User: Which surface of the HORMA domain-containing protein does this nanobody cover? These are the starting sequences.
Target: MDASQQQLVRGTITLKGSAAIVSDFFFHAVNSILYQRGIYPSDSFTQVKKYGLPILVCENDGVKKYLNQVLEQVSDWLSTGNLKQLVMVIASLSSSDPIERWVFNIETDKAVVESGVTREKPEKEIMGEIQAIIRQITASITFLPLLEERCSFDLLAYTTADAKVPEAWDASDERLLKNAQSVRLRSFSTKVHQVDTMVAYRHCDDDEDED
Starting nanobody: EVQLVESGGGLVQAGDSLRLSCTASGRTSSIYYMAWFRQAPGKEREFVSVINPVLGLRDYADSVRGRFSISADSAKNTVYLQMNSLKPEDTAVYYCAVRAGGINVPRGSKSYFAHWGQGTQVTVSS

Expert: It covers a mixed surface. On the target, a helical stretch offers Val63, Tyr66 and Gln69, neighbouring strands offer Ser152 to Tyr158, and loops add Tyr40, Leu93 and the segment around Glu167 to Asp170. So greasy and aromatic patches sit beside acidic Asp154 and Asp170. The nanobody reaches them with all three CDRs, CDR3 lying along the strands. Numbering simply runs along each chain. No assay is run here: the structures, like every effect on binding, are a model's predictions. Each mutant is built on the best design so far, the parent.

User: Start in CDR3 with p.Gly108Tyr. What does the glycine do, and what does the tyrosine change?

Expert: Gly108 of the nanobody only grazes the target's Asp173. With tyrosine, predicted binding is greatly reduced, and the model no longer settles on a placement it trusts, so there are no new contacts to read. Probably a large aromatic ring is hard to house where glycine has no side chain at all. The parent stays.

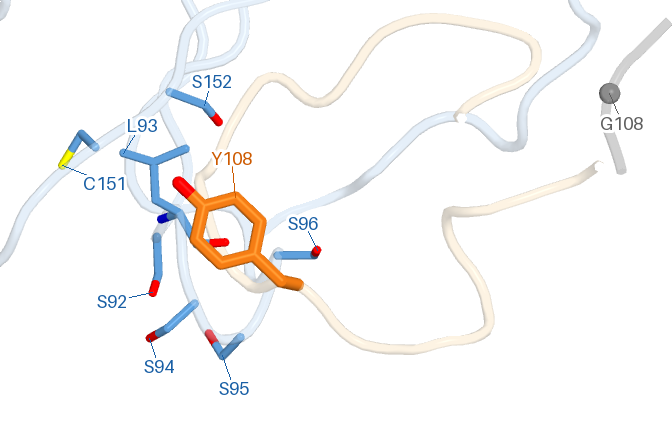
Close-up of p.Gly108Tyr laid onto the parent's pose, old side chain gray, new one orange, and target residues including Leu93, Ser94, Ser96 and Ser152 blue. Dashes in these pictures mark polar contacts in a single prediction; the discussion ignores those that don't recur across predictions.

User: And p.Arg99Ile, also in CDR3? The arginine forms a salt bridge with the target's Asp154.

Expert: Predicted binding falls a long way, again without a dependable pose. Isoleucine carries no charge, so it cannot replace the salt bridge, and that loss is the likeliest reason. The parent is kept.

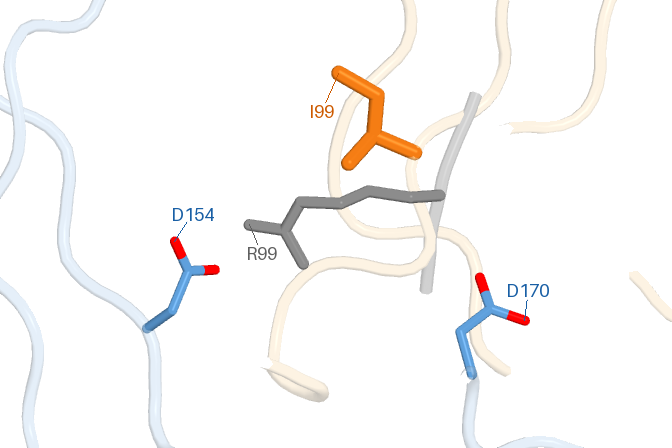
Close-up of p.Arg99Ile laid onto the parent's pose, with target residues Asp154 and Asp170.

User: Near the end of CDR3, Tyr112 lies against the target's Ser96 and Arg175 and hydrogen-bonds to Asp154. What about p.Tyr112Ile?

Expert: Predicted binding is essentially unchanged, so the mutation is not carried forward. Isoleucine still rests on Ser96 and Arg175 but has no hydroxyl to bond with Asp154. Elsewhere, the nanobody's Asp59 loses its contact with Arg150. The hydrogen bond seems to add little to this prediction, perhaps because the nonpolar contact survives.

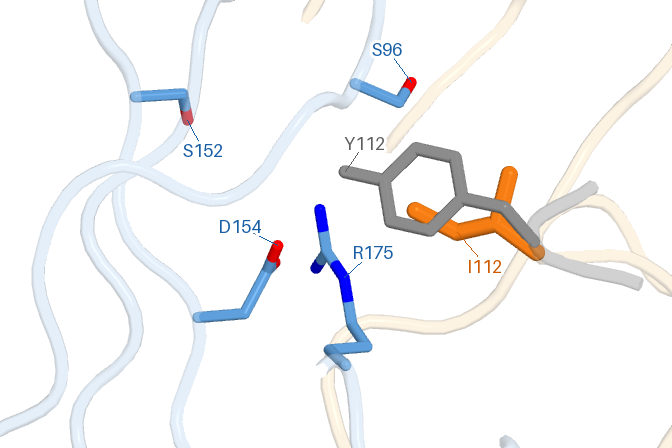
Close-up of p.Tyr112Ile, with target residues Ser96, Ser152, Asp154 and Arg175.

User: Now CDR2. What does Leu55 do, and what happens with p.Leu55Gln?

Expert: Leu55 places its side chain among the target's Val63, Tyr66 and Phe153, while its backbone hydrogen-bonds to Tyr40. The glutamine mutant has much weaker predicted binding and no reliable pose. A polar amide is probably a poor match for such greasy neighbours. Leucine remains in the parent.

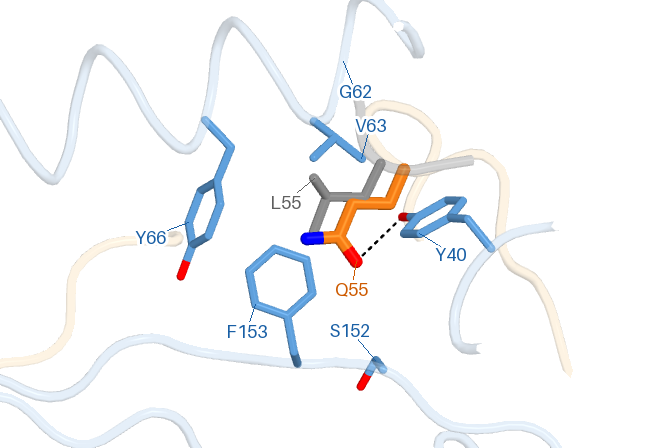
Close-up of p.Leu55Gln, with target residues Tyr40, Gly62, Val63, Tyr66, Ser152 and Phe153.

User: Then p.Leu55Val, at the same spot, keeps the side chain hydrophobic. Does that suit Val63, Tyr66 and Phe153?

Expert: Not according to the model: the predicted loss is again large, and the placement is uncertain. Valine is nonpolar but smaller, so it may fill the space less well. Taken with glutamine, this suggests that both greasiness and size count here. The parent is unaltered.

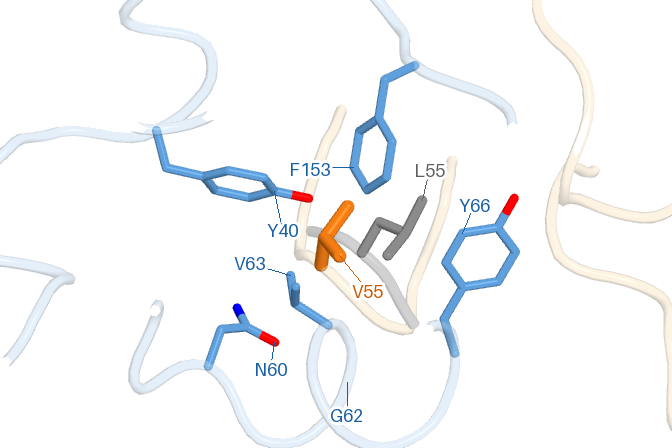
Close-up of p.Leu55Val laid onto the parent's pose, with target residues Tyr40, Asn60, Gly62, Val63, Tyr66 and Phe153.

User: In CDR1, Tyr32 sits against the target's Tyr66 and hydrogen-bonds to Gln69. How does p.Tyr32Glu fare?

Expert: Badly: predicted binding is sharply reduced, and the model gives no pose worth interpreting. Glutamate gives up the aromatic ring and brings a negative charge to a place where the parent sets ring against ring. That exchange plausibly costs the contact with Tyr66. Tyr32 stays.

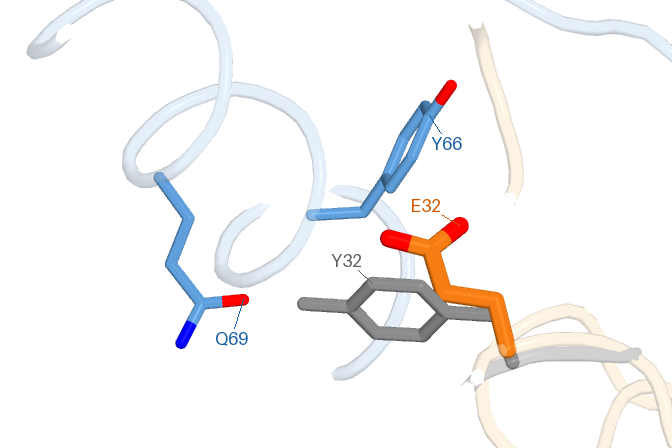
Close-up of p.Tyr32Glu laid onto the parent's pose, with target residues Tyr66 and Gln69.

User: Back to CDR3, where Gly101 offers only a backbone hydrogen bond to the target's Tyr66. Could p.Gly101Ile add something?

Expert: It adds contacts, yet predicted binding is reduced. Ile101 touches Tyr66, Gln69 and Trp169 and pairs backbone to backbone with Asp170, while the nanobody's Tyr33 gains a hydrogen bond to Ser152. In exchange, Leu55 leaves Tyr66 and Asp59 leaves Arg150. The new bulk may disturb those neighbours, though the contacts alone don't settle it. The parent keeps its glycine.

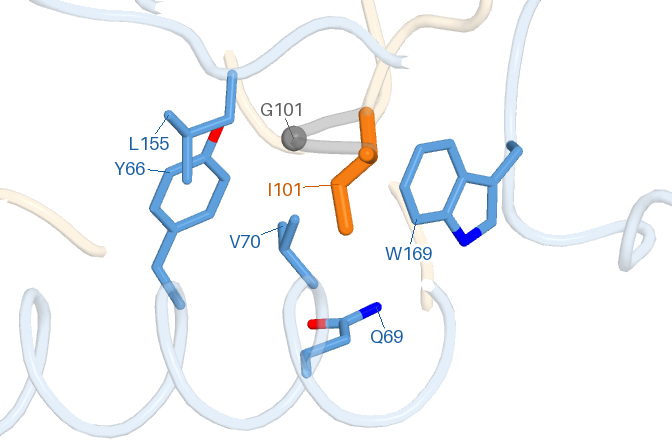
Close-up of p.Gly101Ile, with target residues Tyr66, Gln69, Val70, Leu155 and Trp169.

User: Arg107, further along CDR3, has no steady contact with the target. What does p.Arg107Ile do?

Expert: Predicted binding drops heavily, and the pose is not dependable. The parent's contacts don't explain this, since the arginine makes no lasting one. The mutation does remove a positive charge, but whether that is the cause remains open. It is not adopted.

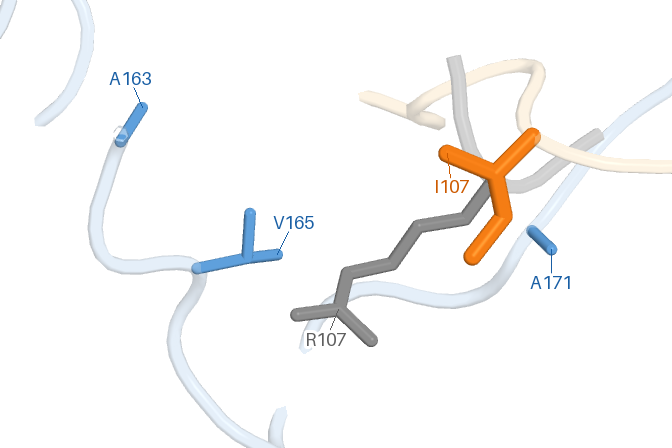
Close-up of p.Arg107Ile, with target residues Ala163, Val165 and Ala171.

User: Ile103 is also in CDR3, against the target's Asp154, Leu156 and Ser172, with a backbone pairing to Ala157. What does the subtle p.Ile103Leu change?

Expert: Predicted binding is improved, so this mutant becomes the parent. Leu103 now lies on Gln69, Ala168 and Trp169 and pairs through its backbone with Asp170. The loop's bonding slides along by about one residue: Gly102 takes over the backbone bond to Tyr66 from Gly101, and Asn104 takes over the pairing with Ala157. Ala100 and Gly102 lose their bonds to Asp170. Leucine's differently branched side chain may suit the nonpolar surface at Ala168 and Trp169 better.

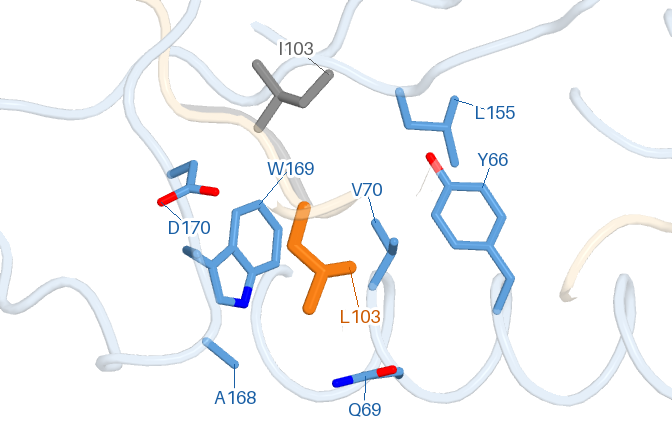
Close-up of p.Ile103Leu, with target residues Tyr66, Gln69, Val70, Leu155, Ala168, Trp169 and Asp170.

User: In this new parent, Gly108 pairs backbone to backbone with the target's Asp173. How does p.Gly108Phe do?

Expert: Predicted binding is much reduced, with no trustworthy placement. Phenylalanine lacks tyrosine's hydroxyl, so the shared feature of the two mutants at this position is a bulky ring. Size is therefore the likelier problem. Glycine is retained.

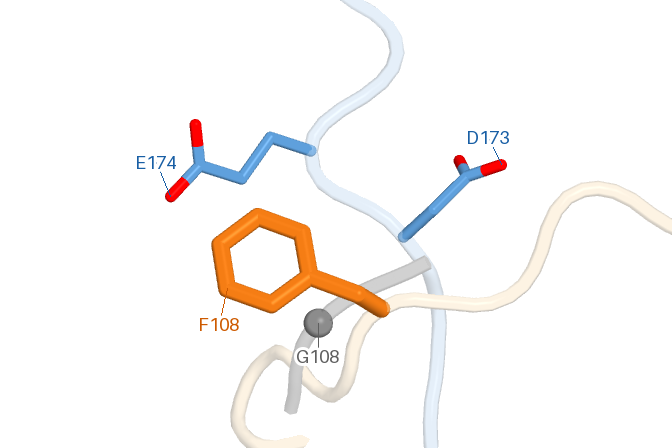
Close-up of p.Gly108Phe, with target residues Asp173 and Glu174.

User: And p.Leu103Trp, which puts a larger hydrophobic side chain where Leu103 meets Gln69, Ala168 and Trp169?

Expert: The predicted loss is large. Trp103 touches only Asp170; the contacts with Gln69, Ala168 and Trp169 are gone, as is the backbone pairing. The indole is probably too big for the space that leucine uses. Leu103 stays in the parent.

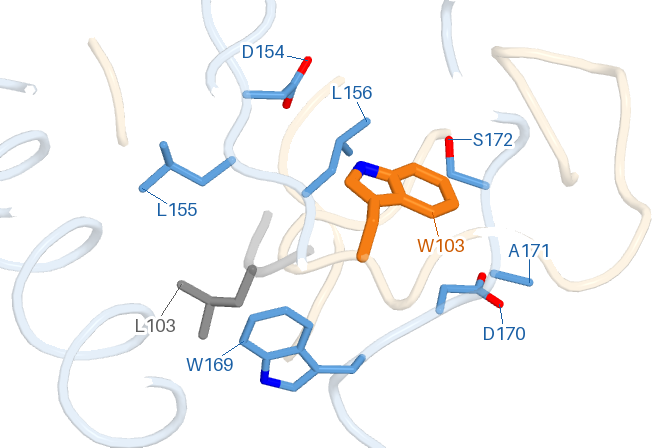
Close-up of p.Leu103Trp, with the old binder laid onto the new pose and target residues including Leu156, Trp169, Asp170 and Ser172.

User: Gly56 in CDR2 has no steady contact with the target. Does p.Gly56Asp give it a role?

Expert: It does, but predicted binding is about level with the parent's, which is kept. Asp56 hydrogen-bonds to the target's Asn60. Meanwhile the nanobody's Arg99 picks up Ser96 as Tyr112 lets it go. One polar bond at this spot appears to bring no net gain.

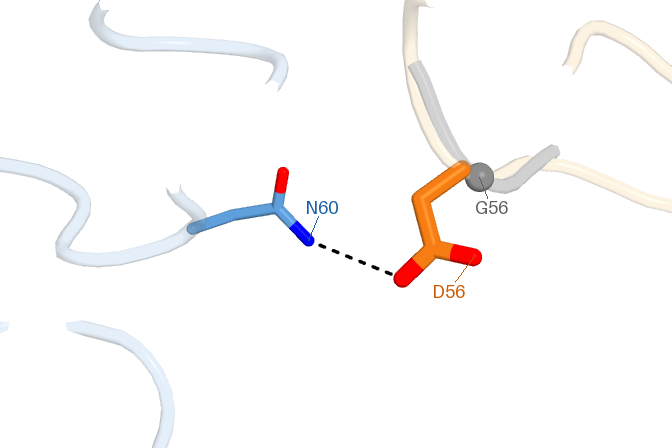
Close-up of p.Gly56Asp, with target residue Asn60.

User: Next to it, Leu57 rests on the target's Tyr40, Leu93 and Ser152. What about p.Leu57His?

Expert: Predicted binding is strongly reduced, and the model finds no convincing pose. Histidine is more polar than leucine, so it is likely a weaker partner for Leu93 and the ring of Tyr40. The parent holds on to Leu57.

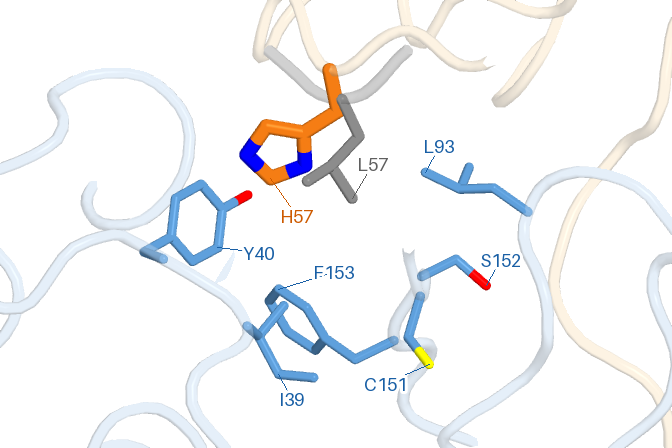
Close-up of p.Leu57His laid onto the parent's pose, with target residues Ile39, Tyr40, Leu93, Cys151, Ser152 and Phe153.

User: Asp59, at the far end of CDR2, touches the target's Leu93 and Arg150. Does p.Asp59Asn, nearly the same size, matter?

Expert: Yes, predicted binding is reduced, though less drastically than with histidine at 57. Asn59 hydrogen-bonds to the backbone of Leu93 and reaches Ser94, but leaves Arg150. The whole pose shifts: Tyr33 and Val50 lose Leu93 and Leu57 loses Tyr40, while Ser30, Ala100 and Gly102 gain contacts with Ala168 or Asp170. Losing the negative charge beside Arg150 is a plausible cause. The aspartate remains.

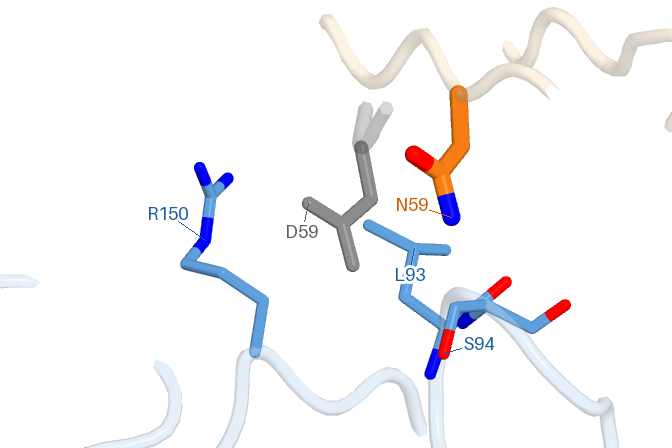
Close-up of p.Asp59Asn, with target residues Leu93, Ser94 and Arg150.

User: Return to Leu55, still among Val63, Tyr66 and Phe153 with its backbone bond to Tyr40. Is p.Leu55Met a better match than glutamine or valine?

Expert: Its predicted loss is milder than theirs, but binding is still reduced. Met55 keeps every one of those contacts and adds Gly62. However, the pose shifts: Tyr33 leaves Leu93, Gly102 loses its bond to Tyr66 and Leu103 leaves Gln69, while Arg27 and Ser30 gain Ala168. Methionine is hydrophobic but longer and unbranched, so leucine's shape may simply fit better. The parent is unchanged.

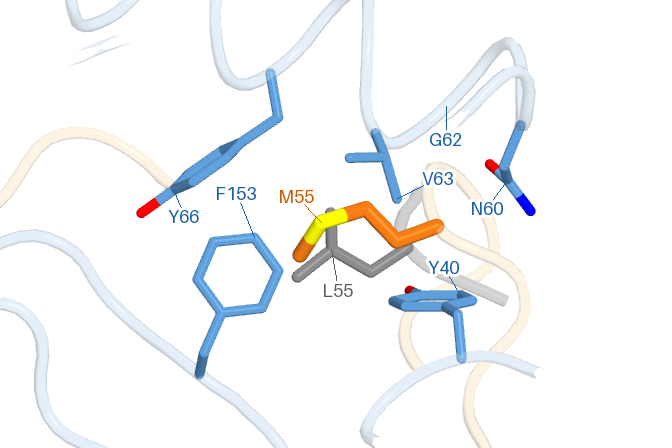
Close-up of p.Leu55Met, with target residues Tyr40, Asn60, Gly62, Val63, Tyr66 and Phe153.

User: Ser109 in CDR3 barely reaches the target's Asp173. What does p.Ser109Gly do?

Expert: Predicted binding is improved, and the mutant replaces the parent. Gly109 itself makes only slight contact, with Ser172 and Asp173, while Gly102 gains a backbone hydrogen bond to Asp154. Glycine's greater flexibility may let the loop settle more favourably, but the contacts give only thin support for that.

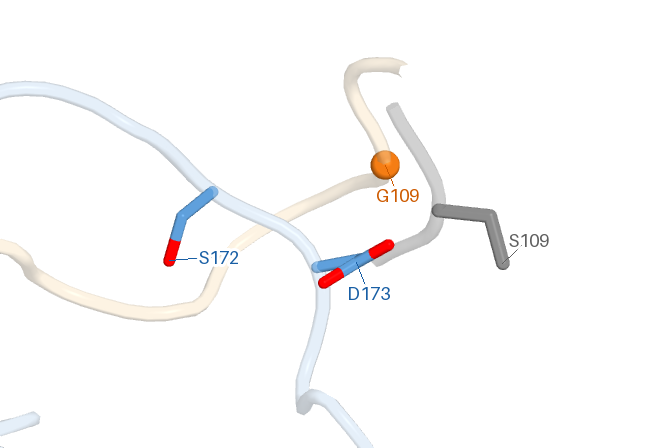
Close-up of p.Ser109Gly, with target residues Ser172 and Asp173.

User: So which design ends up best, and how does it compare with the start?

Expert: It is the one carrying p.Ile103Leu and p.Ser109Gly together. Its predicted binding is far better than the starting design's, and its modelled interface is confident, though whether it binds in reality is unknown.
Best design: EVQLVESGGGLVQAGDSLRLSCTASGRTSSIYYMAWFRQAPGKEREFVSVINPVLGLRDYADSVRGRFSISADSAKNTVYLQMNSLKPEDTAVYYCAVRAGGLNVPRGGKSYFAHWGQGTQVTVSS

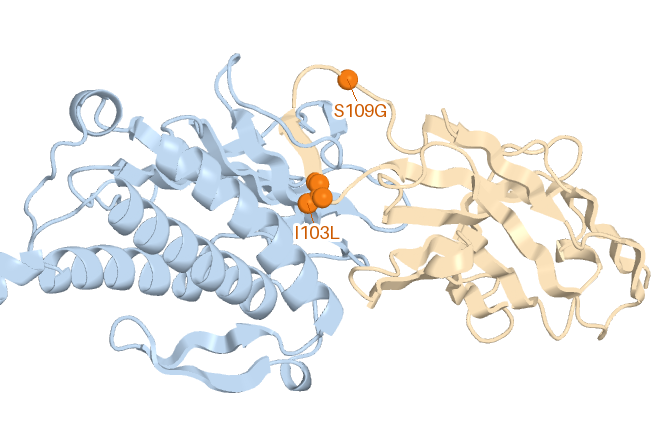
The whole final complex, target pale blue and nanobody pale orange, with the side chains that differ from the start, at positions 103 and 109, as orange spheres.

User: What, then, does this target want from a binder?

Expert: The predictions favor a greasy CDR2 core. Leu55 belongs among Val63, Tyr66 and Phe153, where polar, shorter and longer replacements all lose, and Leu57 belongs against Tyr40 and Leu93, where histidine does poorly. In CDR1, an aromatic Tyr32 facing Tyr66 is favored over a negative charge.

Charges should match their partners: Arg99 with Asp154, and Asp59 near Arg150. Arg107 is also worth keeping. In the final pose it hydrogen-bonds to Thr159 and to the backbone of Thr160, although the reason for its earlier large effect stays uncertain.

In CDR3, position 103 favors leucine beside Ala168 and Trp169, over both isoleucine and bulky tryptophan. Glycine is favored at 101, 108 and 109, so avoid isoleucine at 101 and large rings at 108. Positions 56 and 112 look more tolerant, on the evidence of one mutation each. Above all, a new contact is not a gain in itself: Ile101, Asn59 and Met55 all make some, and all are predicted to bind less well.